Target, a bacterial MaoC family dehydratase: MARSDLHQSARRSCCQRRKRDRASGTLRNRTQAGRSGMIARIGRTIDELSVGETAYFAKTFSEADMLLFAGVTGDVNQLPINEEFAKKTRYGRRIAHGMLTASFITNIIGMRLPGYGSTMSRQSVRFVKPVYVGDTIEVGLKLTELRVAENEADFSANATNQHGEVVMTASGTIIPPVPFEEQA

Starting design, a 92-residue minibinder: GIIEVSSKQNPNVVALVLRKIFREIDENEDDAVELTVEFDKKKGLIIKVKGKTYVLSPEALREAMKTEDAETVAAFFSKFLGPNALVRLLSQ

The predicted pose of the binder on its target:
């Protein structure tokens, strides 16, 4: 809690480096994966984002994906896992868990735009068409608004299948990462 | 209606509610189903689906994380709101 004293000590260390050794003072924040060149794991902060940016993720759904999702989440509802049940529905065959498809949005946000350290404070998802085993689903996400003072970024997203049909739409609010030093 | 989800009588109630919501989304006969999940600092997580609003208090969520269903609850919110979303909520 002696915040000012710590800052003064750090300045002295930088001065020593300036005189003899140009070793980077940026290494004092090793929680960002060590060397400064390796800290690209942290996603983009709100100041690095722009309205209109897009990112995409696509995957062909396999039966293994659906069974692994059921096992990890405990979501063992009949329609995605019981073919005899699914045959009797209007779908005629198993369909993927809606939440599995929705997780592609989270994948984009957490790994691509803004990337690692991002989360959401709100998401609304509309499930509009079923997704079947073998379907290739592409999710596109677009940033629609930035509120820098609140550290918030709004987005919209669509998921389409290999036939160009929209199967899911979404919108919500992203909380981009902040540098670890600012969190301390 | 607003449905307050309380763990006082059943610590597994959060997982039960989530599984019910999953089923309603996947077995829906309507043209579309909308699911909204929102963080509220005082109320916890607010889930809206098919005209119902579920309020999952921070305490109910903490109790769910102590049960055999903790992985299911954590996976739901991680997949829907991002990694560590639930931890960040409960750390406030």
């Amino acid at each position: 809690m002696a915040r000012s004293d710590l800052h003064q000590s750090a300045r002295r260390s930088c001065c020593q480096r300036r005189k003899r050794d140009r070793a980077s003072g940026t290494l004092r924040n090793r929680t960002q994966a060590g060397r400064s060149g390796m800290i690209a794991r942290i996603g983009r902060t709100i100041d690095e984002l722009s309205v209109g940016e897009t990112a995409y993720f696509a995957k062909t759904f396999s039966e293994a994906d659906m069974l692994l999702f059921a096992g990890v989440t405990g979501d063992v509802n009949q329609l995605p896992i019981n073919e005899e049940f699914a045959k009797k529905t209007r779908y005629g065959r198993r369909i993927a868990h809606g939440m599995l498809t929705a997780s592609f949005i989270t994948n984009i946000i957490g790994m691509r735009l803004p990337g690692y350290g991002s989360t959401m404070s709100r998401q609304s998802v509309r499930f509009v068409k079923p997704v079947y085993v073998g379907d290739t689903i592409e999710v596109g996400l677009k940033l629609t608004e930035l509120r820098v003072a609140e550290n918030e970024a709004d987005f919209s997203a669509n998921a389409t299948n290999q036939h160009g049909e929209v199967v899911m739409t979404a919108s919500g609010t992203i909380i981009p990462p902040v540098p670890f030093e600012e969190q301390a | 209606g607003i449905i307050e989800v309380s763990s006082k009588q059943n610590p597994n109630v959060v997982a039960l509610v989530l599984r019910k919501i999953f089923r309603e989304i996947d077995e829906n006969e309507d043209d579309a189903v909308e699911l909204t999940v929102e963080f509220d600092k005082k109320k916890g997580l607010i889930i809206k689906v098919k005209g119902k609003t579920y309020v999952l208090s921070p305490e109910a969520l903490r109790e769910a994380m102590k049960t055999e269903d903790a992985e299911t609850v954590a996976a739901f919110f991680s997949k829907f709101l991002g990694p560590n979303a639930l931890v960040r909520l409960l750390s406030q």

The site combined an exposed target strand, Ser121 to Phe127, with a helical surface around Thr73, Met99 and Ala102 and loops bearing Arg90 and Tyr91. The binder's strand 2 paired with that strand, while its helices 1 and 3 lay against the helical surface. All structures and binding effects described here, however plausible, were computed rather than measured. Every edit was made in the binder, starting from the running best.

## Variant 1: R19I and E27R

Arg19 and Glu27, both in helix 1, only grazed target Gly74 and Phe85, respectively. Together, R19I and E27R were expected to weaken binding severely. No reliable pose emerged, and the starting design was retained. Such marginal contacts did not explain the loss.

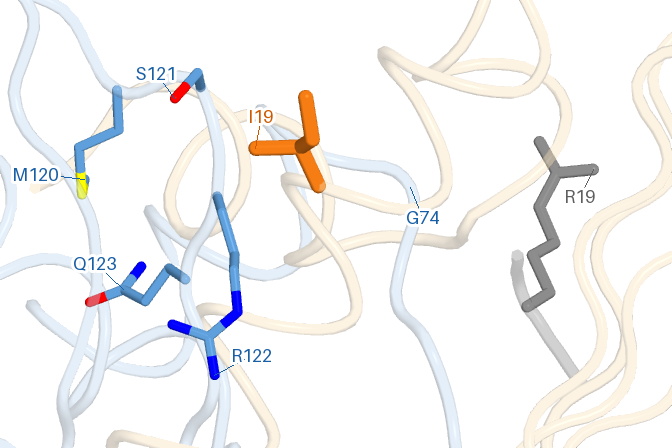
R19I overlaid on the earlier pose near target Gly74 and Met120 to Gln123, with the old side chain gray, the new one orange and target residues blue. Dashes in these pictures mark polar contacts in a single prediction; the text goes by what most predictions agree on, which may be fewer bonds.

## Variant 2: L35M and F80P

Leu35 in strand 2 paired with target Val125 and packed against Phe127. Phe80 in helix 3 lay against target Met99, Ala102, Gln123 and Val125. With L35M and F80P applied, predicted binding was greatly reduced, and no dependable pose was found. Proline lacks a backbone NH and may have distorted the helix while removing hydrophobic bulk, although L35M could also have contributed.

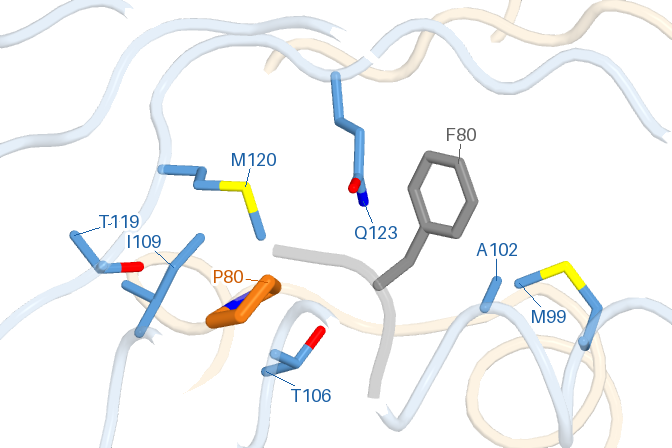
F80P overlaid on the earlier pose near target Met99, Ala102 and Gln123.

## Variant 3: E34M and F80N

Glu34 in strand 2 hydrogen-bonded to target Ser124, and Phe80 covered the patch around target Met99. Modelled binding after E34M and F80N was far worse than that of the running best. The complex could not be placed with confidence. Methionine is a poor partner for a serine hydroxyl and asparagine a poor cover for a greasy surface, so either edit may have been responsible.

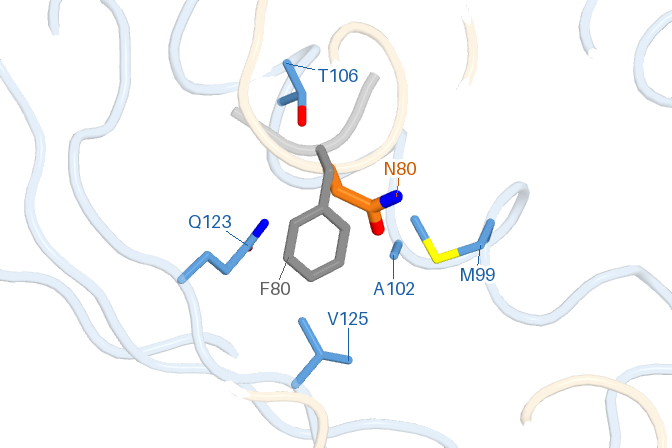
F80N overlaid on the earlier pose near target Met99, Ala102 and Val125.

## Variant 4: E29Y and T36Q

Glu29, in the loop before strand 2, brushed target Arg90, while Thr36 on the strand packed against and hydrogen-bonded to target Ser124. The prediction was that E29Y and T36Q made the binder bind about the same, and neither was kept. Tyr29 nestled among target residues including Tyr91, Ile95, Phe127 and Pro130, but Gln36 lost the hydrogen bond and binder Ala32 left target Val128. Gains and losses may have cancelled.

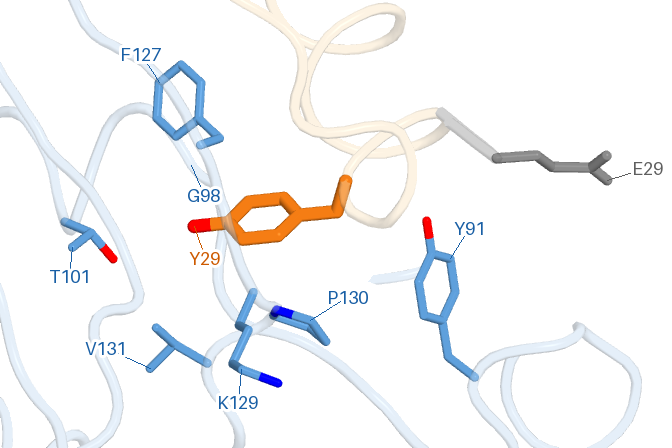
E29Y near target Tyr91, Phe127 and Pro130, with the old binder overlaid on the new pose.

## Variant 5: A75T and F80M

In helix 3, Ala75 rested on target Thr73 and Phe80 on the Met99 patch. Predicted affinity for the A75T and F80M variant went up, making it the running best. Thr75 reached target Phe69 as well as Thr73. Met80 kept target Met99, Ala102 and the backbone hydrogen bond to Gln123, and binder Arg19 gained a bond to the target Thr73 backbone. A slightly larger residue beside a flexible hydrophobic one may have fitted better, but neither edit was tested alone.

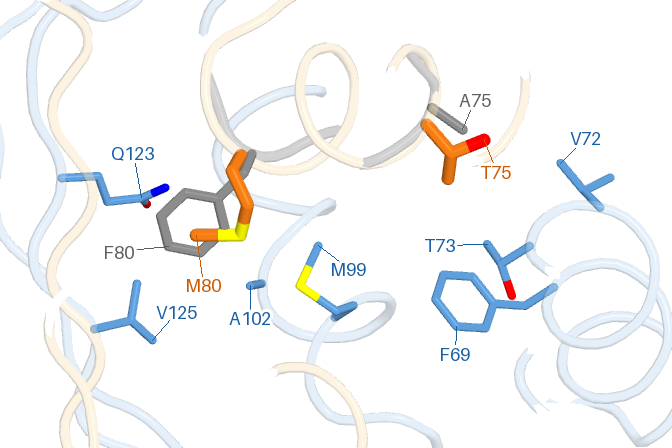
F80M and A75T near target Phe69, Thr73, Met99 and Ala102.

## Variant 6: N28D and E34Y

The backbone of loop residue Asn28 hydrogen-bonded to target Arg90 and Tyr91, and Glu34 bonded to target Ser124. Carrying N28D and E34Y, the binder was predicted to be badly impaired relative to the running best. The pose shifted, and neither new residue held a stable target contact. Added charge in the loop or a bulky ring on the strand may have disturbed the docking.

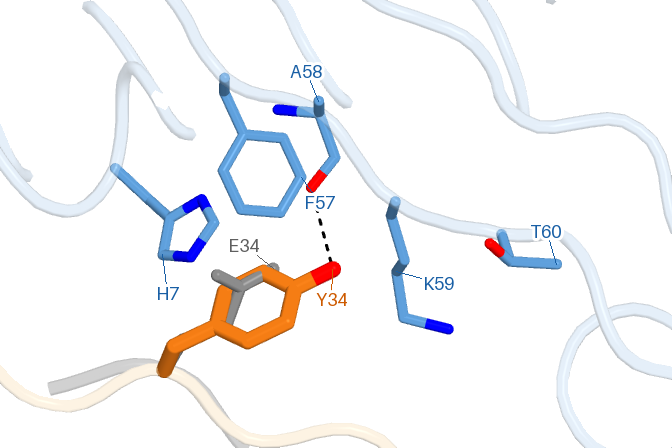
E34Y near target His7 and Phe57 to Thr60, with the old binder overlaid on the new pose.

## Variant 7: F22V and A32I

Phe22 in helix 1 touched target Phe69, Thr73, Asp75 and Met99, and Ala32 in strand 2 touched target Arg126 and Val128. F22V and A32I were expected to leave binding roughly as it was, and were not adopted. Val22 retained only target Met99, and Ile32 only Val128. New packing elsewhere, including binder Glu34 on target Arg126, may have compensated for the missing ring.

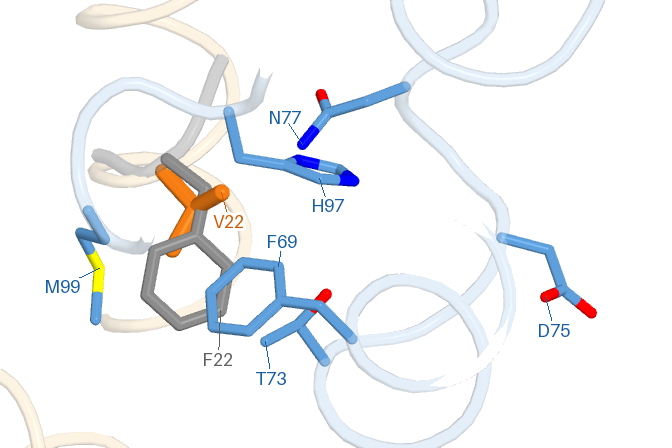
F22V near target Phe69, Thr73, Asp75 and Met99.

## Variant 8: V37S and K79E

Val37 in strand 2 paired with target Gln123. Lys79 in helix 3 packed on target Leu100 and Ser103, with a backbone hydrogen bond to Thr106. With V37S and K79E applied, predicted binding was reduced. Ser37 kept the pairing, while Glu79 hydrogen-bonded to target Ser103 but lost Leu100 and Thr106. The shorter, acidic side chain probably suited this surface less well, though serine may also have destabilized the strand.

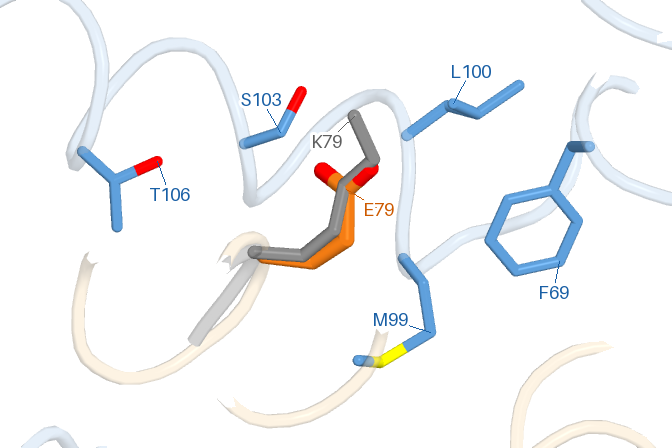
K79E near target Leu100, Ser103 and Thr106.

## Variant 9: S78T and N84G

Ser78 in helix 3 barely reached target Thr106, and loop residue Asn84 packed on target Gly117 and hydrogen-bonded to its backbone. Computed binding after S78T and N84G was on par with that of the running best, which stood. Thr78 remained marginal and Gly84 merely grazed target Thr119, suggesting that the Gly117 contact contributed little.

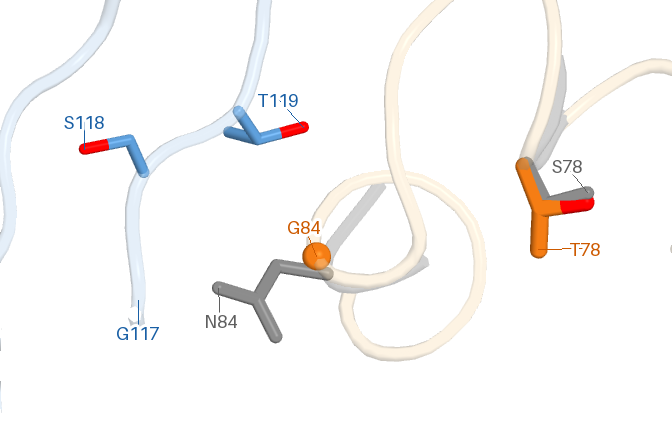
N84G and S78T, with target Gly117, Ser118 and Thr119.

## Variant 10: I25F and D30E

Ile25 in helix 1 packed on target Met99 and Phe127, and the backbone of loop residue Asp30 bonded to target Arg90. The models indicated that I25F and D30E made the binder bind much worse. Glu30 kept its bond and Phe25 added target Gly98, but binder Phe22, Leu35 and Thr72 lost contacts with target Phe69, Phe127 and Thr73, respectively. The larger ring may have pushed neighbouring residues off the target.

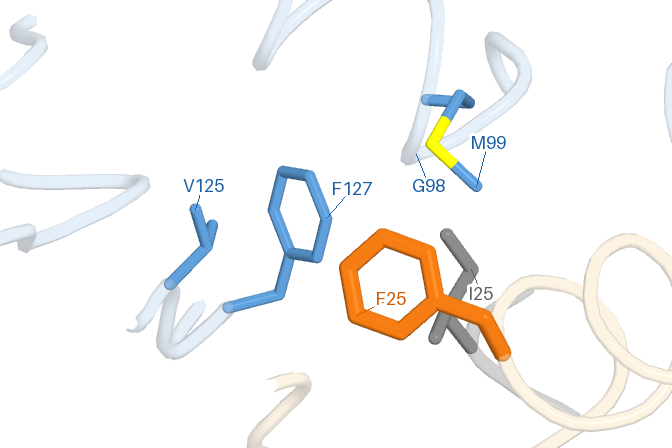
I25F near target Gly98, Met99 and Phe127.

## Variant 11: E29V and M80D

Glu29 lay at the fringe of target Arg90, while Met80 packed on target Met99 and Ala102. Predicted affinity for the E29V and M80D variant went down sharply. Val29 packed on target Tyr91, Phe127 and Pro130 and formed backbone bonds with Val128 and Lys129. Asp80 gained a hydrogen bond to target Gln123 but lost Ala102. The cost of placing a charge against the hydrophobic patch probably outweighed the new contacts.

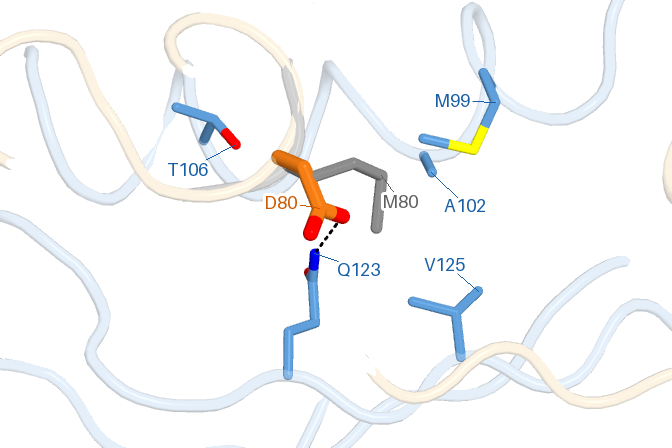
M80D near target Met99, Ala102 and Gln123.

## Variant 12: V37I and S78A

Val37 met target Gln123 through its backbone, and Ser78 skimmed target Thr106. Carrying V37I and S78A, the binder was predicted to be impaired relative to the running best. Ile37 added packing on target Gln123 and Ala78 stayed peripheral, while binder Thr75 traded target Phe69 and Thr73 for Val72. Extra bulk on the strand may have nudged helix 3 aside.

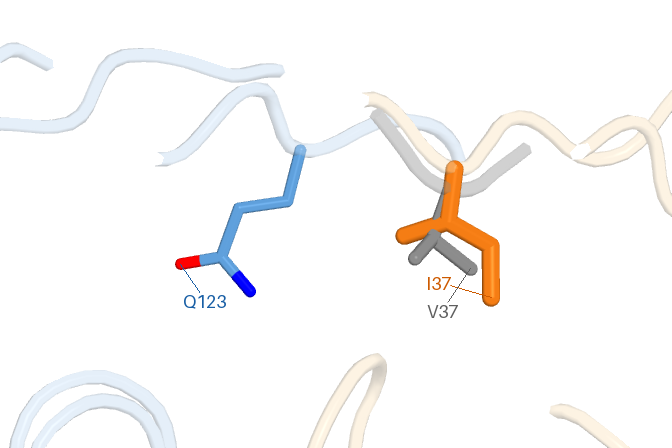
V37I beside target Gln123.

## Variant 13: L35H and L81V

Leu35 paired with target Val125 and packed on Phe127. Leu81 in helix 3 packed on target Met120 and made backbone bonds to it and Thr119. L35H and L81V were expected to weaken binding greatly, and no credible pose was obtained. Polar histidine may have suited the hydrophobic surroundings poorly, and β-branched valine may have strained the end of the helix.

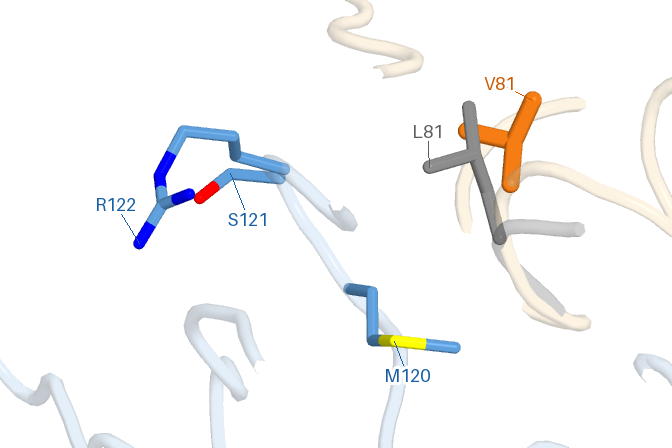
L81V overlaid on the earlier pose near target Met120, Ser121 and Arg122.

## Variant 14: E29Q and A32N

Glu29 scarcely met target Arg90, and Ala32 packed on target Arg126 and Val128. With E29Q and A32N applied, predicted binding was enhanced, and this variant became the running best. Gln29 hydrogen-bonded to target Tyr91 and the backbones of Ala96 and Lys129. Asn32 bonded to target Arg126 and paired with the Phe127 backbone, while binder Asp30 now formed a salt bridge with target Arg90. The neutral amides probably helped seat the loop and extend the strand pairing, though their separate shares were unknown.

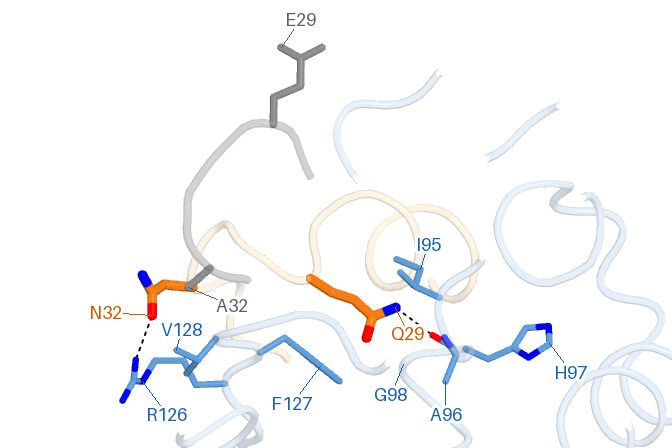
E29Q and A32N near target Ala96, Arg126 and Phe127, with the old binder overlaid on the new pose.

## Variant 15: D30F and T72N

Besides its salt bridge, Asp30 hydrogen-bonded to target Tyr91, and Thr72 in helix 3 bonded to the target Thr73 backbone. Modelled binding after D30F and T72N was worse than that of the running best. Phe30 packed on target Arg90, Tyr91 and Pro130, and Asn72 on target Val72, Thr73 and Gly74. Packing apparently did not replace the lost polar bonds, even though binder Asp31 took over the salt bridge.

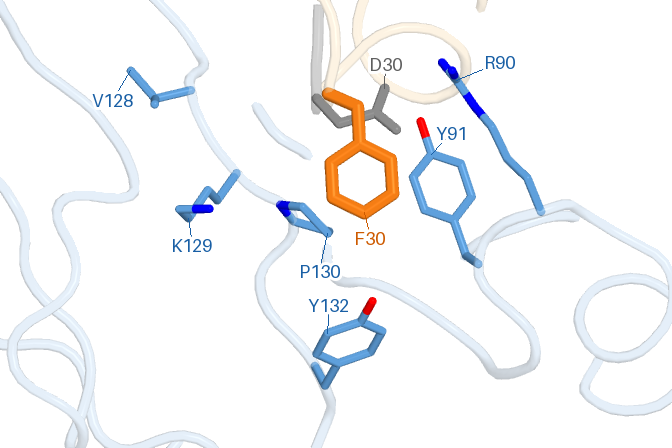
D30F near target Arg90, Tyr91 and Pro130.

## Variant 16: K79H and A85V

Lys79 now packed on target Phe69 and Ser103, and Ala85 in helix 4 lightly touched target Thr119. By prediction, K79H and A85V made the binder bind much as before, and they were not carried forward. His79 kept those contacts and the backbone bond to target Thr106 while adding Met99, and Val85 packed on target Thr119. The loss of hydrogen bonds from binder Asp26 and Arg88 may have offset these gains.

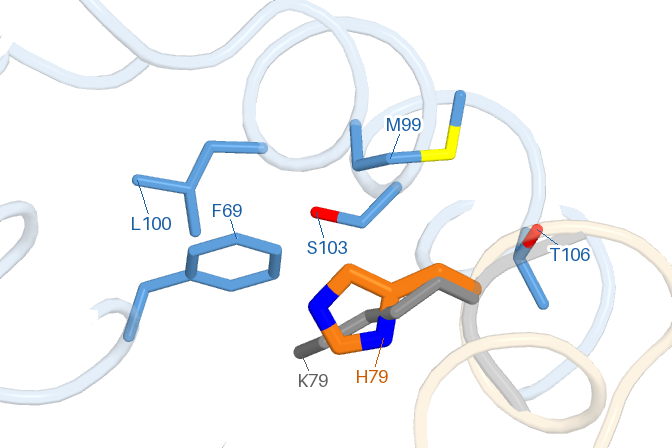
K79H near target Phe69, Met99, Ser103 and Thr106.

## Variant 17: V37A and S78T

Val37 still paired with target Gln123, and Ser78 hardly reached target Thr106. Predicted affinity for the V37A and S78T variant stayed about the same, so the running best was unchanged. Ala37 preserved the pairing and Thr78 stayed marginal, while binder Met80 gained packing on target Gln123 and Val125. Position 37 seemed to serve mainly through its backbone.

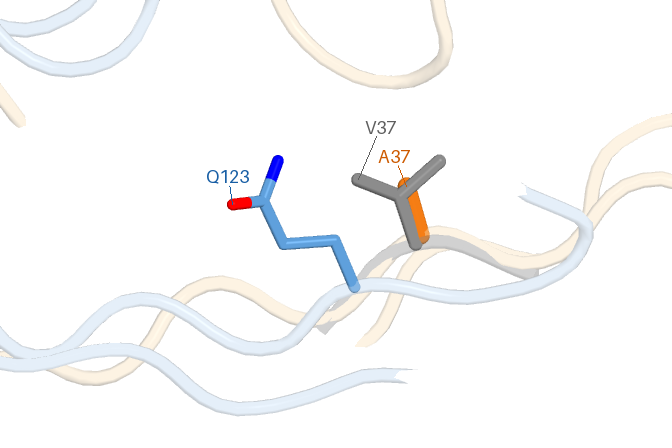
V37A beside target Gln123.

## Variant 18: D30M and E34R

Asp30 engaged target Arg90 and Tyr91, and Glu34 bonded to target Ser124. Carrying D30M and E34R, the binder was predicted to bind less well than the running best. Met30 packed on target Arg90, Tyr91 and Pro130, again ceding the salt bridge to binder Asp31, and binder Gln29 lost its bond to target Lys129. Arg34 kept the Ser124 bond but sat close to target Arg126. Both a loosened loop and charge repulsion were plausible causes.

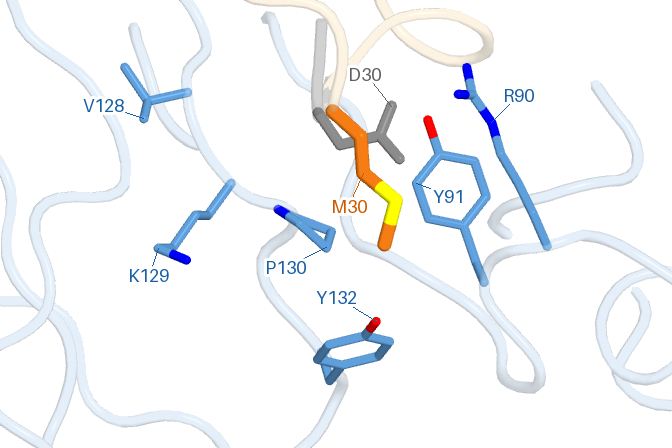
D30M near target Arg90, Tyr91 and Pro130.

## Final design and target preferences

The best design overall was variant 14, which carried E29Q, A32N, A75T and F80M. Its interface was modelled with confidence, and its predicted binding was far better than that of the starting design.

Final sequence: GIIEVSSKQNPNVVALVLRKIFREIDENQDDNVELTVEFDKKKGLIIKVKGKTYVLSPEALREAMKTEDAETVATFFSKMLGPNALVRLLSQ

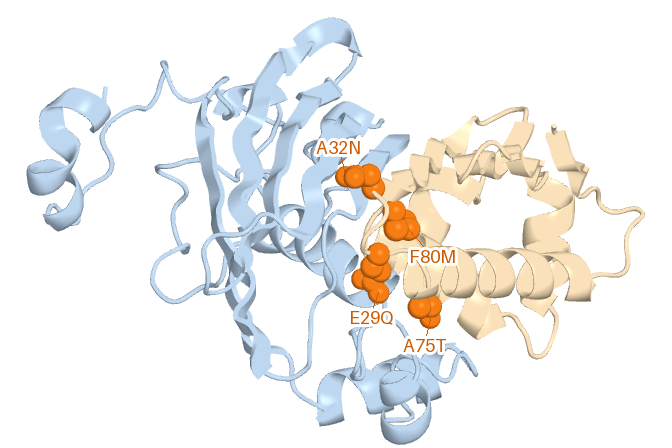
The final complex, with the target pale blue, the binder pale orange and side chains that differ from the start as orange spheres.

Because edits came in pairs, the preferences of individual positions remained inferences. The predictions favored a binder strand spanning positions 32 to 39, paired with target Ser121 to Phe127. Along it, they favored Glu34 facing target Ser124, leucine at 35, and valine or alanine at 37. At its start, the amides Gln29 and Asn32 supplied hydrogen bonds, and Asp30 matched target Arg90 and Tyr91.

On the helical surface, the predictions favored a hydrophobic residue at binder position 80 against target Met99, best as methionine alongside Thr75. Ile25 packed on target Phe127, Leu81 anchored the binder to target Met120, and position 79 accepted lysine or histidine. Binder positions 22, 84 and 85 appeared more forgiving.

The predictions disfavored variants with proline, asparagine or aspartate at 80, an aromatic ring at 25, an acid at 79, or a hydrophobic replacement for Asp30, as well as every replacement tried at 34 and 35. Added contacts alone did not reliably improve predicted binding, which tended to favor nonpolar side chains over target Met99 and polar partners beside target Arg90 and Arg126.